Client: An aspartate on one strand of the target, a fibronectin type-III domain-containing protein from Bacillariophyta, faces arginines on my 67-residue minibinder.

The target sequence is: MSASIPAGPKPELIEATETTISVEFKPISSIDKYELEWKQIEHQWDTKPVGSISLSVQGEGKLVTGEAIDLLPGMTYCVRSYCINSDGLKGTPGPELIIDTEQVGCTPKSEKSCGCIIQ

The starting binder is: NEFFERMYREMRRRVLELLRRGEPLEAERVARRIMRAVAEEMGERGREYFLRMKRRYEEIMEEYLSQ

Predicted starting complex, target first:
């Protein structure tokens, strides 16, 4: 009866700021807990630093949402999820979202005329 | 690899054009889009290929600034 734990859903982007990446995904049937995990693309998943947060289904038909925080601006991040079964065990990681945070000093409210010179 | 080299040539062309037009922020945005595209194409080796393209971008910038 111990069914295999499905791979986590691929996170879908809601918004990226200079220091956060907000994502959502459709929950898988019978899975009500997830873990969101993120890292800079340059890093490896099995070494630090890797960020993570636990997520729960908030109601029937609702998407699961989560936010990677304390990120560096102007960096490329990988974000992925895991399903967590009723015994608290994590399945295999799902496909990664690869997305950039916004640049410092180059993110006006309109994103126009950013005069950032990286030097 | 053929895909990687094609993306590098495209990145180099677009970045140098944007730098000559005085648009270094847009040049970086283009380069990062290409780095991500290469990473997505290479699957499990995506991190490796992202870093290789990033190094190529850094070399373009070094060359441009040394003129």
């Amino acid at each position: 009866m111990s069914a295999s734990i499905p791979a986590g859903p691929k996170p879908e982007l809601i918004e990226a700021t200079e220091t956060t990446i907000s994502v959502e995904f459709k929950p898988i049937s019978s899975i009500d807990k997830y873990e969101l995990e993120w890292k800079q693309i340059e890093h490896q998943w099995d070494t630090k630093p890797v960020g993570s947060i636990s997520l729960s289904v908030q109601g029937e038909g609702k998407l699961v949402t989560g936010e990677a925080i304390d990120l560096l601006p102007g960096m490329t991040y990988c974000v992925r999820s895991y399903c967590i079964n009723s015994d608290g065990l994590k399945g295999t990681p799902g496909p990664e979202l690869i997305i950039d945070t916004e640049q410092v000093g180059c993110t006006p409210k309109s994103e126009k005329s950013c005069g950032c010179i990286i030097q | 690899n053929e895909f990687f080299e094609r993306m590098y040539r495209e990145m180099r062309r677009r970045v140098l054009e944007l730098l000559r037009r005085g648009e270094p922020l847009e040049a970086e945005r283009v380069a990062r889009r290409i780095m991500r595209a290469v990473a997505e194409e290479m699957g499990e080796r995506g991190r490796e290929y992202f870093l290789r393209m990033k190094r190529r971008y850094e070399e373009i910038m070094e060359e441009y600034l040394s003129q």

Consultant: That is target Asp100, which forms salt bridges with binder Arg32 and Arg36 on helix 2. Every structure and binding outcome here is computed, not measured.

Client: Round one mutates binder Arg47 to Thr and Leu51 to Arg, on helix 3. Arg47 hydrogen-bonds to the target's loop backbone at Glu42 and His43, and Leu51 touches Glu42. I claim this variant is predicted to bind better. Agree or disagree?

Consultant: Disagree; it is predicted to bind worse, with no reliable placement. Threonine is probably too short to reach that backbone, though either mutation could be responsible. The start remains our working design.

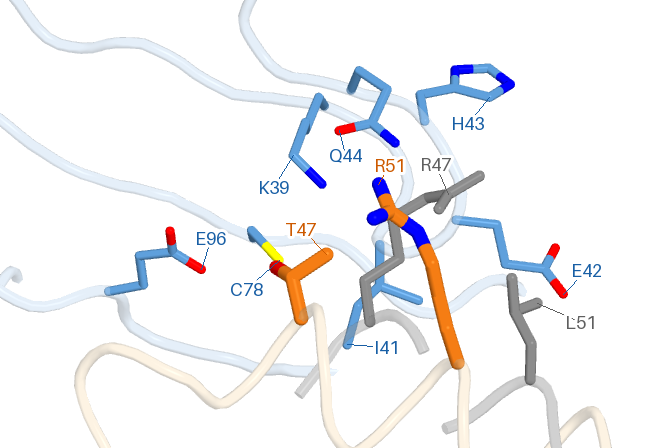
Arg47 to Thr and Leu51 to Arg near target Glu42 and His43, with old side chains gray, new ones orange and target residues blue. Each close-up shows one of several predicted models, with close polar atoms joined by dashes; the discussion ignores those that don't recur across predictions.

Client: Take Leu25 to Ile with Arg47 to Asn. Leu25, on helix 2, grazes target Gln103, Cys106 and Cys114, while Arg47 holds the loop. Favourable or unfavourable?

Consultant: Unfavourable, by prediction. No convincing complex emerges. Asparagine can donate hydrogen bonds but may lack arginine's reach.

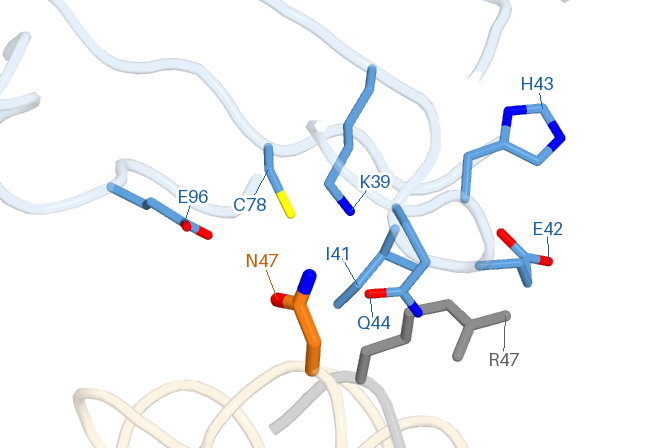
Arg47 to Asn near target Glu42, His43 and Gln44.

Client: I'm worried Arg12 to Lys with Arg47 to Leu might wreck binding. Unlike the loop-binding Arg47, Arg12 on helix 1 has no lasting target contact. Should I be?

Consultant: Yes, binding is predicted to worsen. The docking is uncertain, plausibly because leucine's side chain cannot hydrogen-bond to the loop.

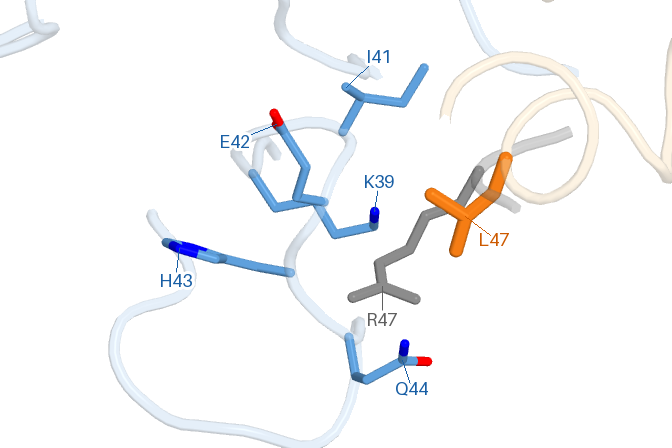
Arg47 to Leu near target Ile41, Glu42 and His43.

Client: Binder Glu40, on helix 2, only brushes target Ile98. With Glu40 to Ile, plus Arg47 to Leu at the loop, would the binder be expected to hold more firmly?

Consultant: No, about as firmly as before in the prediction. Ile40 rests on target Ile98 and Leu47 on target Ile41, while the loop hydrogen bonds and Arg32's salt bridge go. Hydrophobic packing may offset those losses. Neither mutation is carried forward.

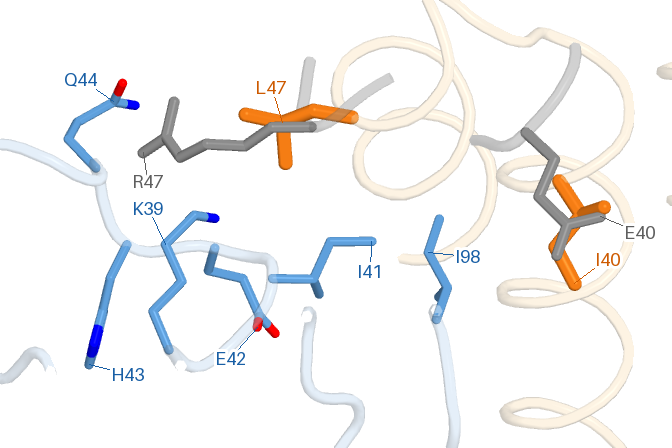
Arg47 to Leu and Glu40 to Ile near target Ile41 and Ile98.

Client: Binder Arg29 skims target Cys106, and Phe50, on helix 3, lies against target Ile41 and Thr76. Is weaker binding predicted for Arg29 to Asn with Phe50 to Ser?

Consultant: Yes, weaker binding is predicted, without a trustworthy arrangement. Small, polar serine would probably uncover the surface the ring shields.

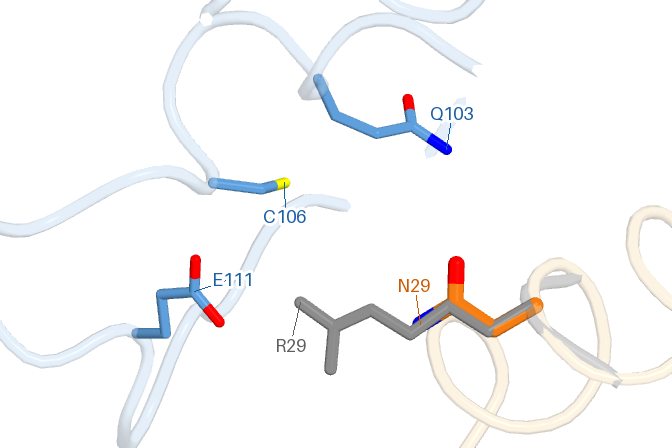
Arg29 to Asn, overlaid on the earlier pose, near target Gln103 and Cys106.

Client: Evaluate Arg32 to Gly with Phe50 to Lys: better, worse or equivalent? Besides its salt bridge, Arg32 touches target Met75 and hydrogen-bonds to Thr76, which binder Phe50 also contacts.

Consultant: A worse binder, as modelled, with no settled position. Glycine removes the side chain and can loosen a helix, while lysine brings charge to a largely nonpolar patch. Either could hurt.

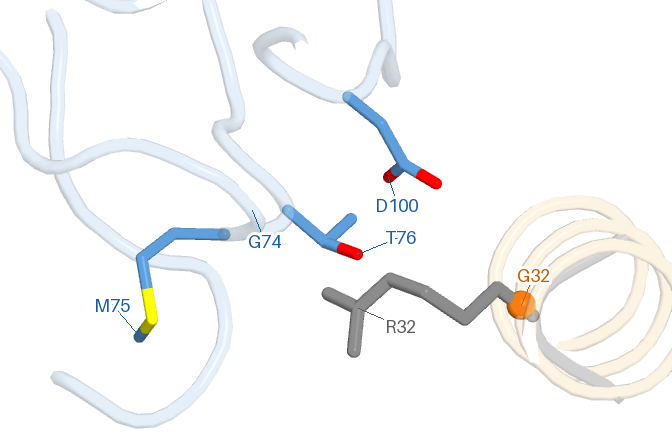
Arg32 to Gly, overlaid on the earlier pose, near target Met75, Thr76 and Asp100.

Client: Phe50 to Tyr alters the ring on target Ile41 and Thr76, and Arg52 to Glu changes a helix 3 residue with no regular partner. Together they beat the working design: agree or disagree?

Consultant: Disagree; predicted binding is worse. There are no dependable contacts to explain why. The added hydroxyl or the reversed charge might be responsible.

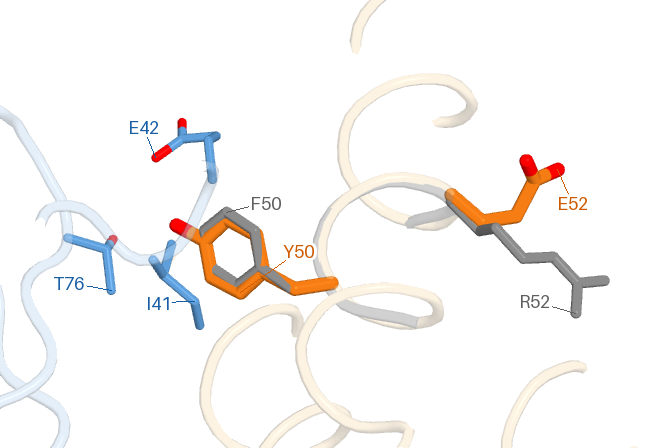
Phe50 to Tyr and Arg52 to Glu, overlaid on the earlier pose, with target Ile41, Glu42 and Thr76.

Client: Is Arg29 to Gln with Arg47 to Glu favourable or unfavourable? The first arginine grazes target Cys106, and the second bonds to the loop backbone.

Consultant: Unfavourable, as computed, and the placement is unresolved. Glutamate cannot donate hydrogen bonds to backbone carbonyls and may repel target Glu42.

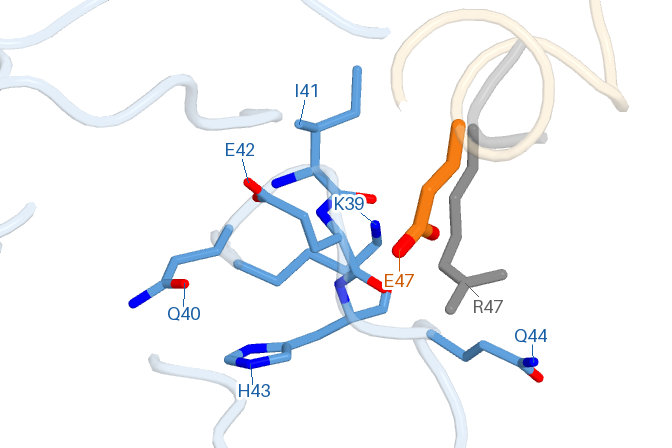
Arg47 to Glu, overlaid on the earlier pose, near target Lys39, Glu42 and His43.

Client: Should I worry about Glu40 to Ile with Phe50 to Trp? Glu40 hardly reaches target Ile98, while Phe50 covers target Ile41 and Thr76.

Consultant: No, this is predicted to enhance binding greatly. Ile40 packs against target Ile98, and Trp50 against target Ile41 and Glu42. Binder Arg47 gains packing with target His43, although binder Lys54 loses its salt bridge to target Glu42. A broader ring and a nonpolar partner for Ile98 probably bury more surface, but neither earns the credit alone. Both enter the working design.

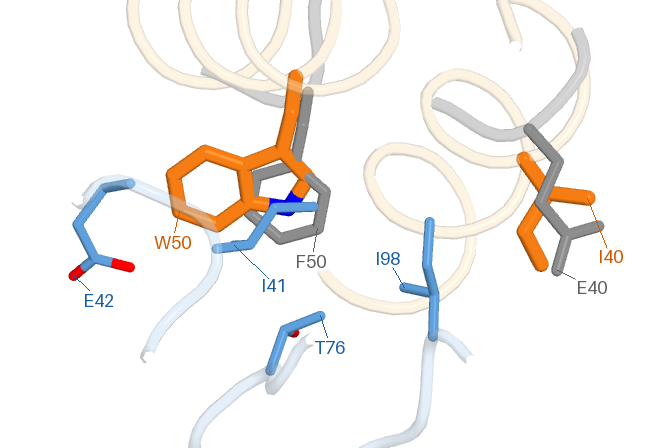
Phe50 to Trp and Glu40 to Ile near target Ile41, Glu42, Thr76 and Ile98.

Client: Binder Arg32 now leans on target Gly74, and Ile40 on target Ile98. Would Arg32 to His with Ile40 to Tyr give a firmer predicted hold?

Consultant: No, the expected hold is far less firm, with no credible docking. Histidine may be too short, or tyrosine too bulky for the spot beside Ile98.

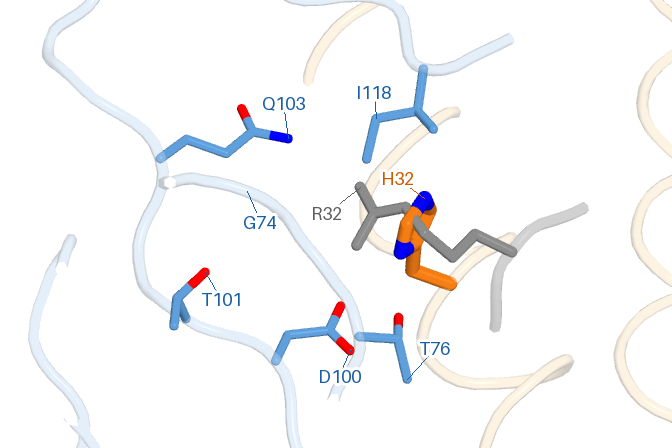
Arg32 to His near target Gly74, Thr76 and Asp100.

Client: Binder Glu28, on helix 2, hydrogen-bonds to target Gln103 in the starting design but has no stable contact now. Neither does Arg45, in a binder loop. Is weaker binding expected from Glu28 to Arg with Arg45 to Asn?

Consultant: No; far better binding is expected. The binder repositions, and Arg28 hydrogen-bonds to target Gln103 and the backbone of Gly74 and Gln119, also resting against Ile117. Binder Pro24 meets target Ile117, Leu25's backbone bonds to target Gln103, and Arg32 to target Thr76. Asn45 stays unengaged, so arginine's long reach and hydrogen-bond donors are the likelier cause, though not isolated. Both mutations join the working design.

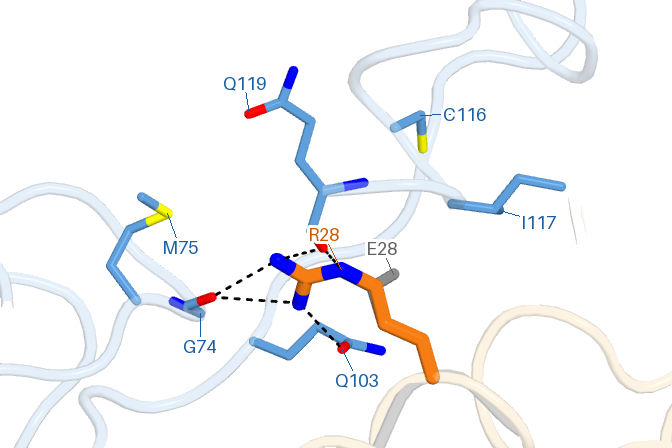
Glu28 to Arg, with the old binder overlaid on the new pose, near target Gly74, Gln103, Ile117 and Gln119.

Client: Evaluate Arg32 to Ser with Met61 to Ile. Arg32 bonds to target Thr76 and the backbone of Gln119, while Met61, on helix 3, touches target Ile117.

Consultant: A far worse binder, by prediction. Ser32 bonds to target Asp100 instead, and Ile61 still touches target Ile117, but binder Leu25 and Arg28 lose their bonds to target Gln103. Serine may be too short to sustain the surrounding network.

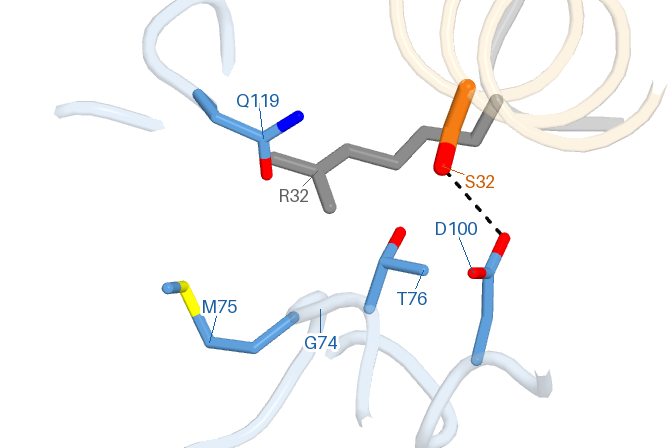
Arg32 to Ser near target Thr76, Asp100 and Gln119.

Client: Binder Pro24 sits on target Ile117, and Arg36 lies along target Ile98 and Ile99 while pairing with Asp100. Suppose I claim Pro24 to Asp with Arg36 to Lys improves predicted binding.

Consultant: I disagree; computed binding is far worse. The binder shifts, and Asp24 finds no steady partner. Lys36 keeps the salt bridge and target Ile98 but loses Ile99. Positive charge alone may be insufficient there, or aspartate may suit the nonpolar Ile117 poorly.

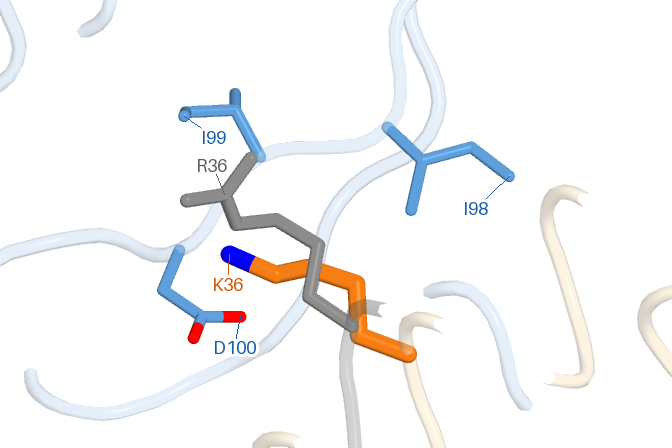
Arg36 to Lys near target Ile98, Ile99 and Asp100.

Client: This round pairs Arg32 to Leu with Ile40 to Leu. Arg32 bonds to target Thr76 and Gln119, and Ile40 contacts target Ile98. Favourable or unfavourable?

Consultant: Strongly unfavourable in the prediction, with no clear binding mode. Leucine cannot replace arginine's hydrogen bonds, which seems likelier to matter than the subtler shape change at binder position 40.

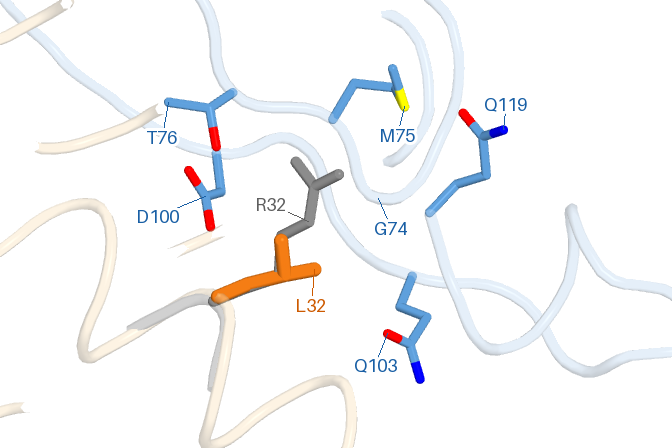
Arg32 to Leu, overlaid on the earlier pose, near target Thr76, Asp100 and Gln119.

Client: On binder helix 3, Lys54 now touches target Gln119, and Tyr64 target Ile117. Should Lys54 to Glu with Tyr64 to Met worry me?

Consultant: Yes, binding is predicted to worsen sharply. Neither replacement keeps a stable contact, the binder moves, and its Pro24 and Arg28 come off target Ile117. Losing the ring or reversing the charge may loosen the modelled grip on the target's C-terminal end.

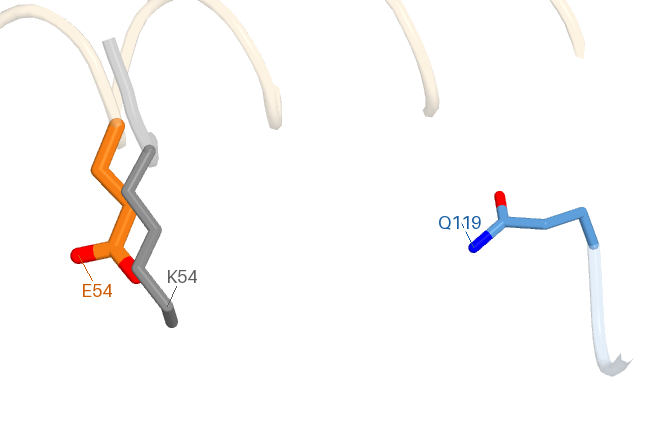
Lys54 to Glu near target Gln119.

Client: Binder Arg47 now bonds to the backbone of target Ile41, Glu42 and His43, but sits near the target's positive Lys39. Glu62, on helix 3, has no consistent contact. Would Arg47 to Gly with Glu62 to Arg be expected to hold more firmly?

Consultant: No, much less firmly, as modelled. Gly47 scarcely reaches target Ile41, and Arg62 finds no partner. The backbone bonds probably outweigh any repulsion from Lys39, and glycine may also weaken the helix.

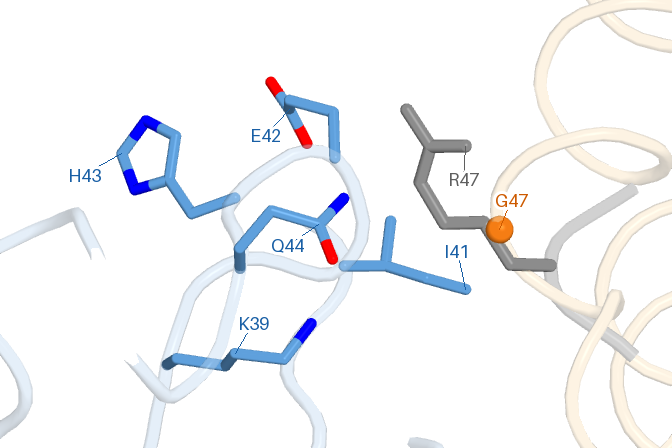
Arg47 to Gly near target Lys39, Ile41, Glu42 and His43.

Client: Binder Trp50 covers target Ile41, Glu42 and Thr76. Further along helix 3, Tyr57 lies against target Ile117 and Ile118, bonding to the former's backbone. Is weaker binding predicted for Trp50 to Lys with Tyr57 to Leu?

Consultant: Yes, far weaker binding is predicted, and no reliable complex forms. Removing both aromatic surfaces and the tyrosine hydroxyl probably undermines separate parts of the interface at once.

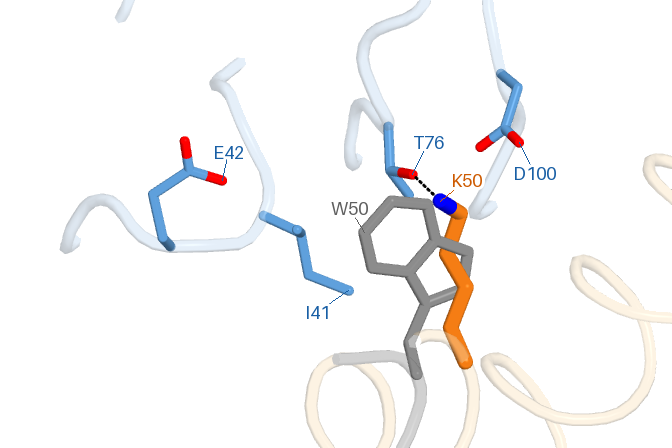
Trp50 to Lys near target Ile41, Glu42 and Thr76.

Client: Evaluate Arg28 to Glu with Trp50 to Tyr. Arg28 bonds to target Gly74, Gln103 and Gln119, while Trp50 occupies the patch around target Ile41.

Consultant: A far worse binder, the predictions say. Tyr50 touches the same residues as tryptophan, but Glu28 has no lasting contact, and the shifted binder loses its Arg32 bond to target Thr76. That points toward losing Arg28, though the smaller ring may contribute.

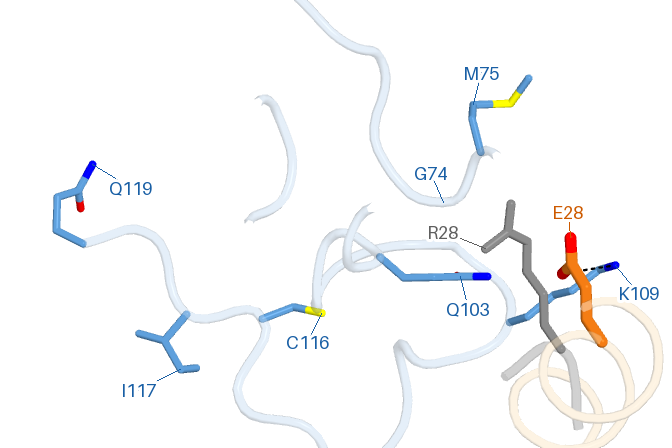
Arg28 to Glu near target Gly74, Gln103, Ile117 and Gln119.

Client: Which design comes out best, and what does this target want?

Consultant: The working design carrying Glu28 to Arg, Glu40 to Ile, Arg45 to Asn and Phe50 to Trp. It is predicted to bind far better than the start, with a confidently modelled interface.

Its sequence is: NEFFERMYREMRRRVLELLRRGEPLEARRVARRIMRAVAIEMGENGREYWLRMKRRYEEIMEEYLSQ

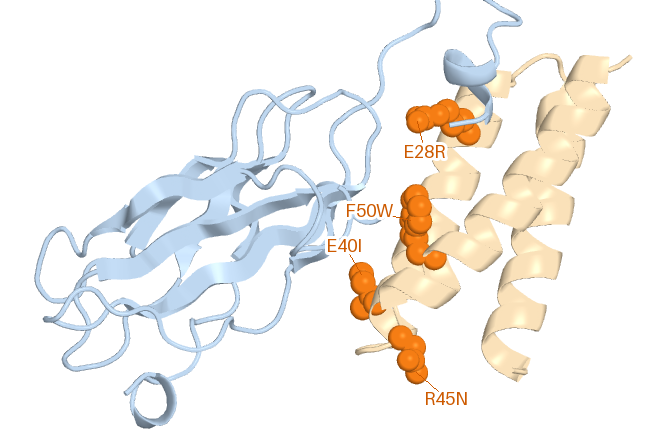
The whole final complex, with the target pale blue, the binder pale orange and side chains that differ from the start as orange spheres.

Consultant: The predictions favour long hydrogen-bond donors alongside nonpolar packing. On binder helix 2, that means arginine at 28 for target Gly74, Gln103 and Gln119, at 32 for target Thr76 and Gln119, and at 36 for target Asp100. Isoleucine at 40 suits target Ile98.

On helix 3, they favour Arg47 for the target's loop backbone and a broad aromatic, Trp50, over target Ile41 and Thr76. Binder Tyr57, Met61, Tyr64 and Leu65, joined by Pro24 and Leu25, supply a largely nonpolar surface for the target's helical Ile117 and Ile118.

They disfavour shortening those arginines, acidic residues at binder positions 24, 28, 47 or 54, and small or charged residues at 50. Because the mutations come in pairs, each single-position preference remains an inference.